# A nanobody on the helix and strand of a DUF6566 domain

The surface covered by this nanobody ran along a helix and a neighbouring strand of its target, a DUF6566 domain-containing protein from Oxalobacteraceae. It mixed nonpolar side chains with charged ones.

The target sequence was: MSHTDLEQHHGYSVHGTGEKHDTGKWGGSFHIAQHGKPTISVSVVGTEFDSAEAAASHALQQGKRYIDHELAEARR

The starting nanobody was: EVQLVESGGGLVQPGGSLRLSCAASGFLFEFNHLHWVRQAPGKGLEWIGRIKSDGSTNYAPSLKSLVTISRDNSKNTLYLQMNSLRAEDTATYYCVRESYSLSGEPRYHWGQGTTVTVSS

The predicted pose of the binder on its target:
Amino acid sequence: MSHTDLEQHHGYSVHGTGEKHDTGKWGGSFHIAQHGKPTISVSVVGTEFDSAEAAASHALQQGKRYIDHELAEARR
Amino acid sequence: EVQLVESGGGLVQPGGSLRLSCAASGFLFEFNHLHWVRQAPGKGLEWIGRIKSDGSTNYAPSLKSLVTISRDNSKNTLYLQMNSLRAEDTATYYCVRESYSLSGEPRYHWGQGTTVTVSS
Repeated sequence: MSHTDLEQHHGYSVHGTGEKHDTGKWGGSFHIAQHGKPTISVSVVGTEFDSAEAAASHALQQGKRYIDHELAEARR
Repeated sequence: EVQLVESGGGLVQPGGSLRLSCAASGFLFEFNHLHWVRQAPGKGLEWIGRIKSDGSTNYAPSLKSLVTISRDNSKNTLYLQMNSLRAEDTATYYCVRESYSLSGEPRYHWGQGTTVTVSS
């Protein structure tokens, strides 16, 4: 399993992982953590990549997008 | 604002089929779980099933062979296919968003529902 380094995004730790599919291609998941809380893990479906690294990097960007949207929703 | 708008309800004969739609907006549809729930006149809420963000499904055992839940993330739309409809399927059908806040707390948002009447 391949993963990105952890990044801090608006006070949350986020990283991506790459997982191999039965097709031989790779998909990604993002993982969001904060102190004292269980990690939120989400599979990024609908996109496949030729490498674990590409899948993990794409998933990291989706995790940041997820955080941005969740923060916007909470502010409403 | 989170919105869920069901459509496709109406009058259908017993034995017929119907596909309901739920148009979603105001959230990242692809990262949320979605449910169908129905309420027959004068009855309580009945859970039909759930489709997770990863596309996996779970159904009420009594309905498993009669319904199919699907999603189209490119259209932000949830679907319920119902087959072999019977009078007891007469109900208001609701689309329900299941999400989790960044603190891990569950949130549920409901549509206004669409009414299906199964009658000859």

Every structure and binding change here came from computation, and none was observed in an experiment. Residue numbers run sequentially along each chain, without an antibody numbering scheme. Each mutant was made from, and compared with, the best design so far, which we will call the template. Replacements were always in the binder.

## 1. F31E and S101N

In CDR1, F31 nestled among the target's F30, V42, Q62 and Y66, while S101 in CDR3 grazed its I40 and E70. At a quick look, the pair seemed to hurt predicted binding badly. The mutant could not be placed reliably. Putting a charge among largely nonpolar neighbours was a likely cost, though S101N may have contributed.

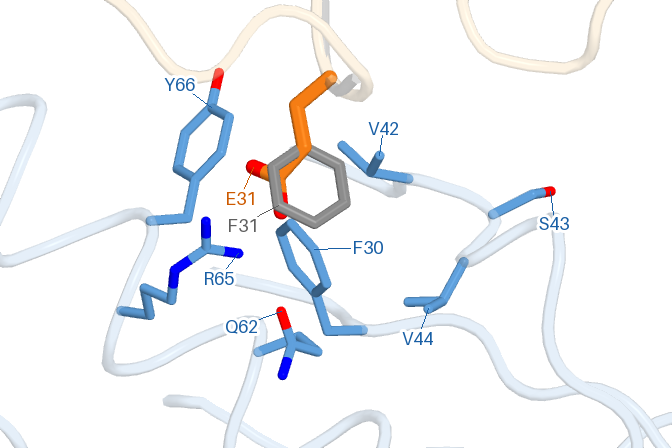
F31E laid onto the template's pose near target F30, V42, Q62 and Y66, with the old side chain gray, the new one orange and target residues blue. Only one of the repeated predictions is pictured each time, with dashes for its possible hydrogen bonds; a bond that most other predictions lack is treated as absent in the text.

## 2. L28Y and F31D

L28, also in CDR1, lay against the target's R65 and H69, and F31 sat in the patch around target F30. When we introduced these replacements, we saw much looser predicted binding. No dependable pose emerged. An acid at 31 again looked a poor match for that patch, but its effect could not be separated from the tyrosine's.

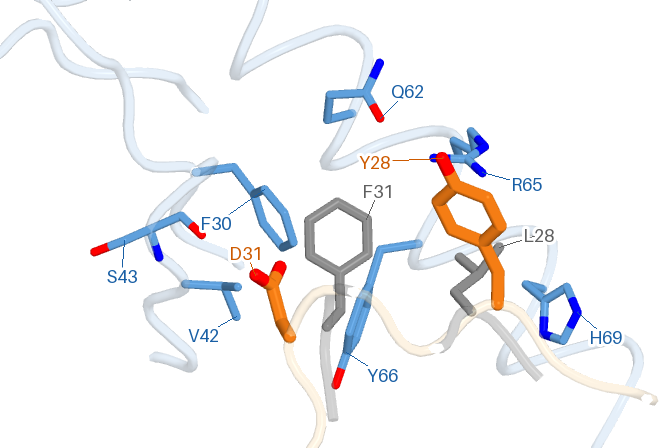
L28Y and F31D laid onto the template's pose near target F30, V42, R65, Y66 and H69.

## 3. L28F and S53I

L28 rested on the target helix, and S53 in CDR2 brushed the target's V42 and V45. Against the target, this mutant was predicted to perform far worse than the template. Its placement was too uncertain for contacts to explain the loss or assign it to either replacement.

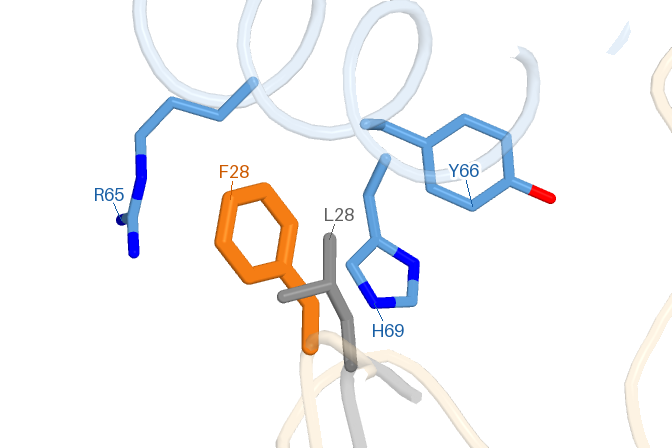
L28F beside target R65, Y66 and H69.

## 4. Y100R

Y100 in CDR3 made only glancing contact with the target's Y66 and E70. What happened to predicted binding with arginine was that it stayed about level, so the starting design remained the template. R100 skimmed the same residues, suggesting that little depended on this side chain.

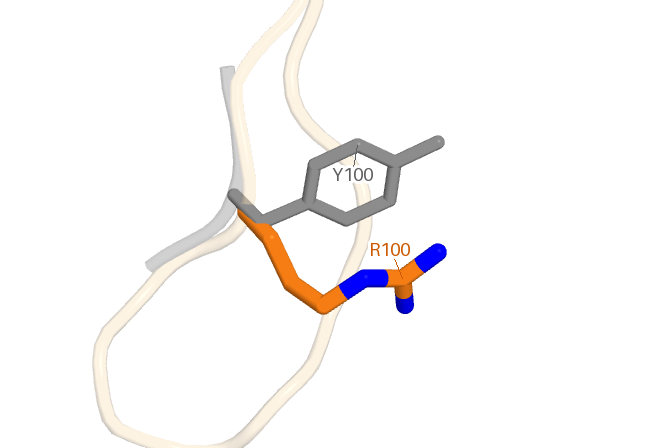
Y100R, with no target residue near enough to be drawn.

## 5. S53N

The binder's small S53 scarcely reached the target's V42 and V45. For S53N, relative to the template, computed binding improved greatly. N53 hydrogen-bonded to the backbone of target S43, probably because its longer amide could reach a strand that the serine hydroxyl could not. Elsewhere, binder Y100 settled against target I40, and binder L102 left target Y66. This mutant became the template.

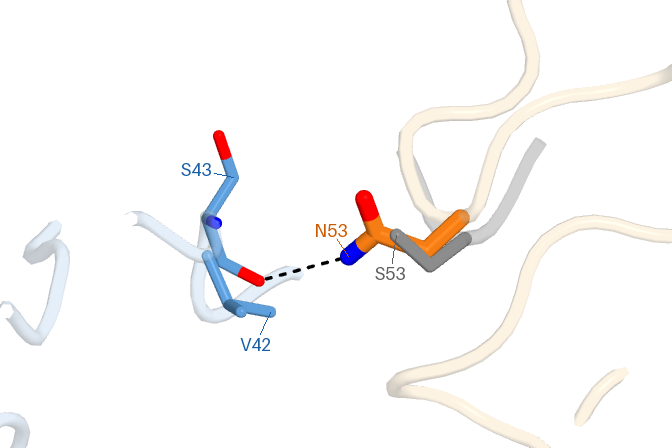
S53N beside target V42 and S43.

## 6. F31L and Y100F

In the new template, F31 touched the target's F30, V42, V44, Q62 and Y66, while Y100 leaned on target I40 and made a backbone hydrogen bond with Y66. These replacements, applied together, yielded a looser binder in the prediction. F100 kept the hydrogen bond but lost I40, and L31 lost V44 and Q62, although binder L102 regained target Y66. Leucine may have filled the patch less completely than a ring, but either replacement could have mattered.

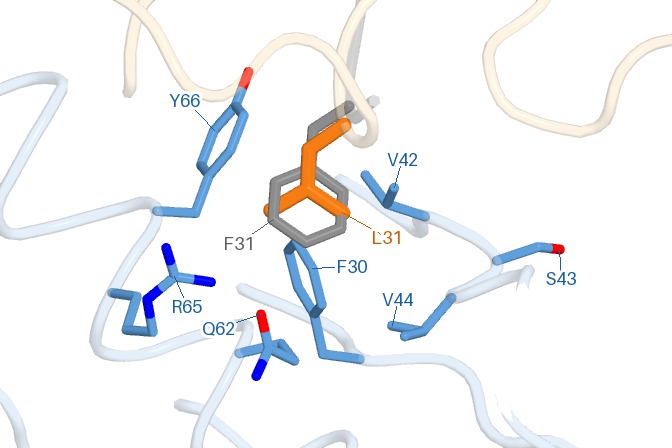
F31L among target F30, V42, V44, Q62 and Y66.

## 7. L102D

L102 in CDR3 was tucked against the target's Y12, I67, E70 and L71, with a backbone hydrogen bond to its Q34. On a first pass, aspartate seemed to damage predicted binding severely. The nanobody took a different pose, with D102 forming a salt bridge to target R65. The original site, greasy and bordered by a glutamate, probably could not accommodate an acid.

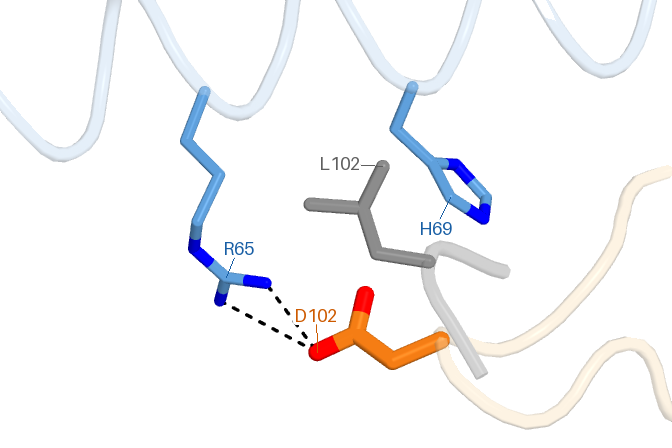
L102D near target R65 and H69, with the old binder laid onto the new pose.

## 8. R97Y and R107Y

Both of these CDR3 arginines formed salt bridges with the target's E70 and E73. Once we put in tyrosines, we saw far weaker modelled binding. Y97 only grazed E70, and Y107 found no lasting contact. Binder V2 also lost target E73, and binder F31 lost target V44. Removing the positive charges facing this acidic stretch was the likely cause, though each arginine's share remained unknown.

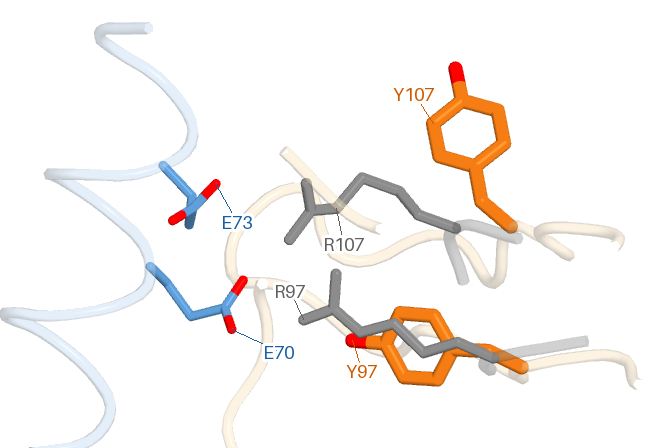
R97Y and R107Y near target E70 and E73.

## 9. L28V and R107Q

In this template, L28 lay across the target's R65, Y66 and H69, and R107 paired with its E70 and E73. Against the target, the mutant was computed to fare worse than the template. V28 reached only H69, Q107 had no stable partner, and binder F31 lost target V44. Shorter reach at 28 and lost charge at 107 were both plausible costs.

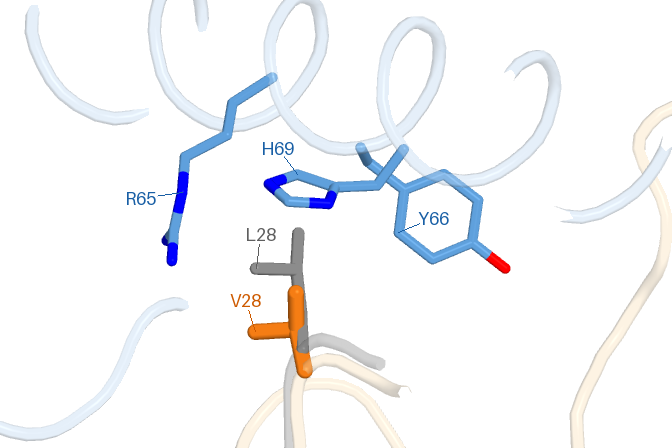
L28V beside target R65, Y66 and H69.

## 10. L102S

The binder's L102 occupied the site lined by target Y12, I67, E70 and L71. With serine there, what predicted binding did was fall. S102 made a backbone hydrogen bond with Y12, but the leucine's packing was gone. The pose shifted, and binder R97 lost its salt bridge to target E73. As with aspartate, the result suggested that nonpolar bulk here helped hold CDR3 in place.

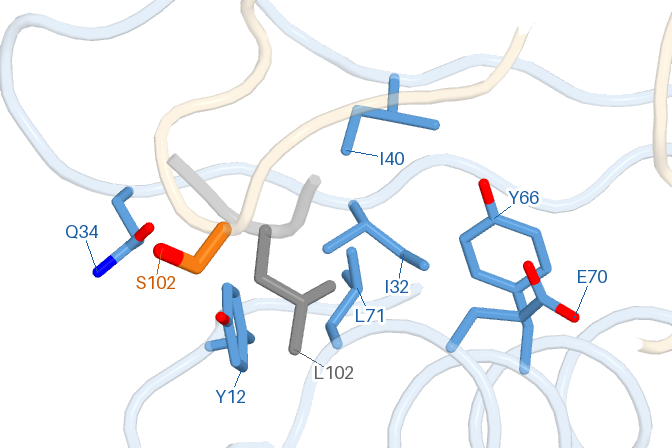
L102S among target Y12, Q34, Y66, E70 and L71.

## 11. N53W

The binder's N53 held the hydrogen bond to the backbone of target S43. For tryptophan, compared with the template, predicted binding deteriorated sharply. No trustworthy pose was found. The large ring presumably could not reproduce the amide's bond and may have crowded the strand.

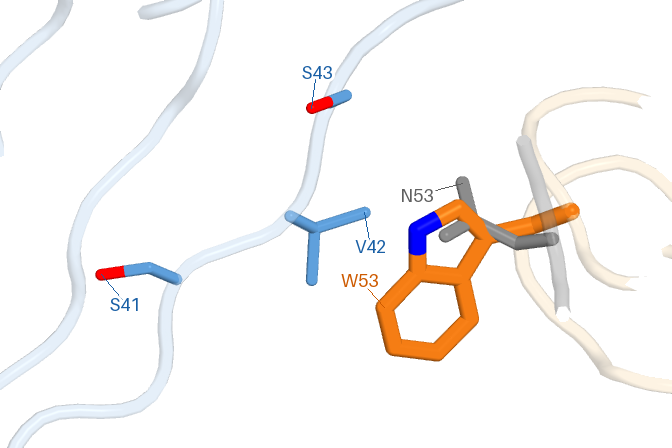
N53W beside target S41, V42 and S43.

## 12. F27L and L28D

In CDR1, F27 just brushed the target's E73, while L28 covered its R65, Y66 and H69. Applied to the template, this pair gave what was predicted to be a much looser binder. Yet D28 formed a salt bridge with R65, and both touched and hydrogen-bonded to H69. L27 had no persistent contact, and binder F31 lost target V44 and Q62. The new polar bonds may not have repaid the lost packing, or replacing F27 may have unsettled the loop.

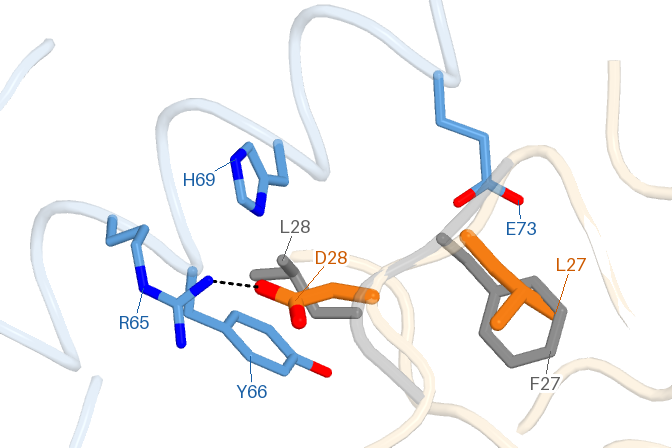
F27L and L28D near target R65, Y66, H69 and E73.

## 13. E30N and L102F

E30 in CDR1 formed a salt bridge with target R65, and L102 filled the site by target Y12 and L71. In brief, these replacements appeared very harmful to computed binding. The nanobody sat differently, with N30 hydrogen-bonded to target K37 and F102 against target R65 and H69. The ring may have been too large for the leucine's site, though losing the salt bridge could also have moved the binder.

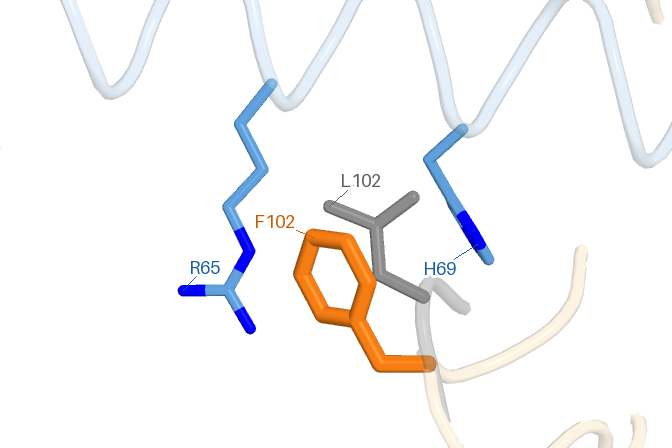
L102F near target R65 and H69, with the old binder laid onto the new pose.

## 14. F31A and D54I

F31 filled the patch around the target's F30 and V42, while D54 in CDR2 hardly met target V45. On introducing both replacements, we saw a steep drop in predicted binding. The mutant had no convincing pose. Alanine probably left the patch unfilled, in line with the other mutants at 31, although D54I was not tested alone.

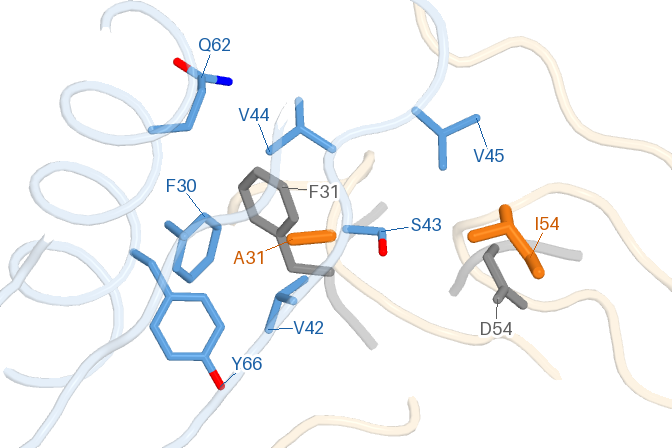
F31A and D54I near target F30, V42, V45, Q62 and Y66.

## 15. S99N and Y100R

S99 in CDR3 had no regular contact with the target, while Y100 rested on target I40 and made a backbone hydrogen bond with Y66. Against the target, this mutant was predicted to perform better than the template. N99 hydrogen-bonded to target Y66 and E70, and R100 kept the tyrosine's contacts. Since Y100R alone had changed little, the asparagine's added reach was the likelier explanation, although that comparison used an earlier template. Both replacements joined S53N in the new template.

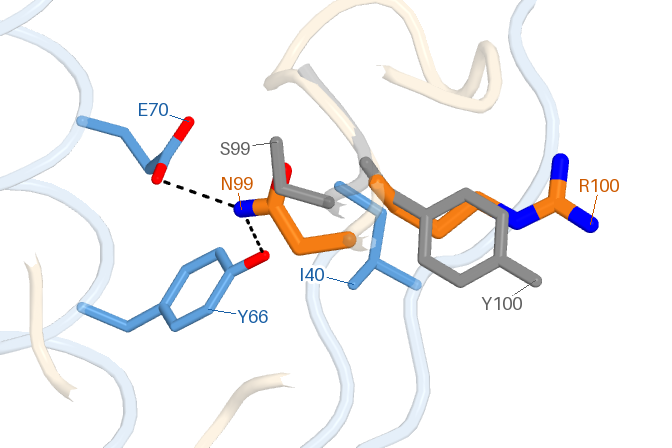
S99N and Y100R beside target I40, Y66 and E70.

## 16. N53S

This replacement restored the original serine where N53 bonded to the backbone of target S43. What happened to modelled binding was that it went down a long way. The bond disappeared, and S53 again only skimmed target V42 and V45. The reversal supported the idea that reaching the strand's backbone mattered, and N53 stayed.

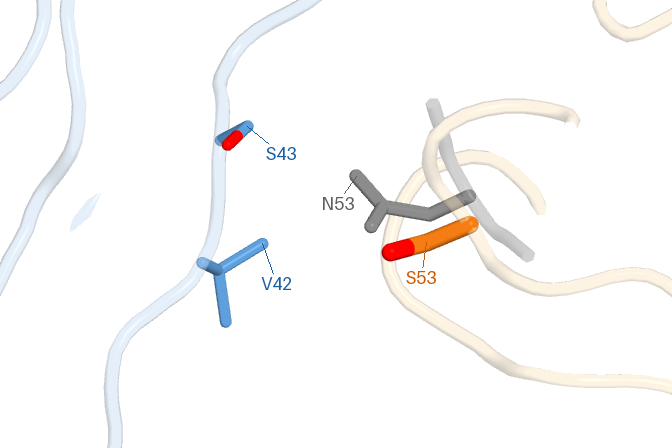
N53S beside target V42 and S43.

## 17. D54T

The binder's D54 lay at the fringe, lightly touching target S43 and V45. For D54T, relative to the template, predicted binding was essentially unchanged. T54 settled against V45, but that contact apparently brought little net benefit, and the replacement was not carried forward.

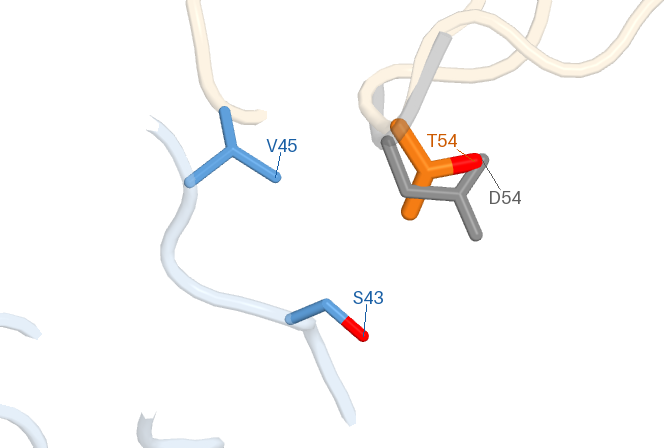
D54T beside target S43 and V45.

## 18. L28S and E30D

L28 pressed against the target's R65 and H69, and E30 paired with that same arginine. Applied to this binder, the two replacements yielded weaker predicted binding. D30 kept the salt bridge, S28 traded packing for a hydrogen bond to H69, and binder F31 lost target V44. Reduced nonpolar contact seemed a likely cost, though the shorter acid may also have tugged on the loop.

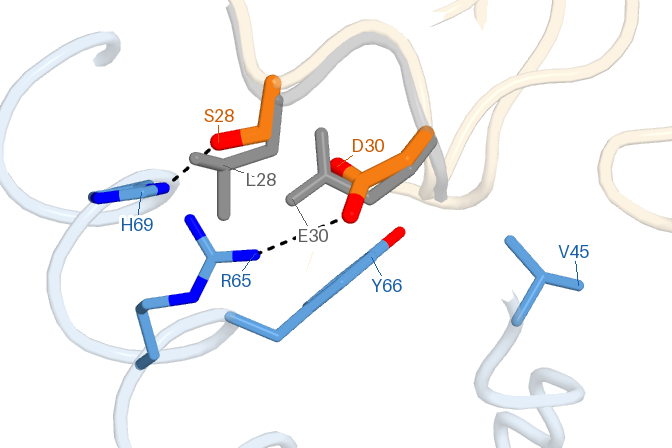
L28S and E30D near target V45, R65, Y66 and H69.

## The resulting design and the target's preferences

The best design overall was mutant 15, carrying S53N, S99N and Y100R. It was predicted to bind far better than the starting nanobody, and its interface was modelled with confidence.

Its sequence was: EVQLVESGGGLVQPGGSLRLSCAASGFLFEFNHLHWVRQAPGKGLEWIGRIKNDGSTNYAPSLKSLVTISRDNSKNTLYLQMNSLRAEDTATYYCVRENRSLSGEPRYHWGQGTTVTVSS

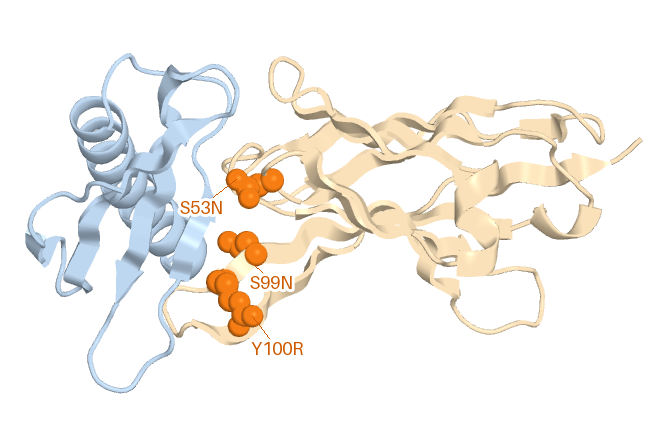
The whole final complex, with the target pale blue, the binder pale orange and the side chains that differ from the start as orange spheres.

So what did this target want? The predictions favored two nonpolar anchors: phenylalanine at binder position 31, against target F30, V42 and Y66, and leucine at 102, against target Y12, I67 and L71. Along the helix, they favored keeping leucine at 28, an acid at 30 facing target R65, and arginines at 97 and 107 facing target E70 and E73. Of these positions, only 102 was tested alone.

The predicted gains came with asparagines that reached new hydrogen-bond partners: clearly at 53, to the backbone of target S43, and probably at 99, to target Y66 and E70. Binder positions 54 and 100 tolerated threonine and arginine, respectively.

The predictions argued against shrinking or charging either anchor, removing the arginines at 97 and 107, or putting serine or a bulky hydrophobe at 53. They favored new polar bonds when the anchors and existing salt bridges stayed in place.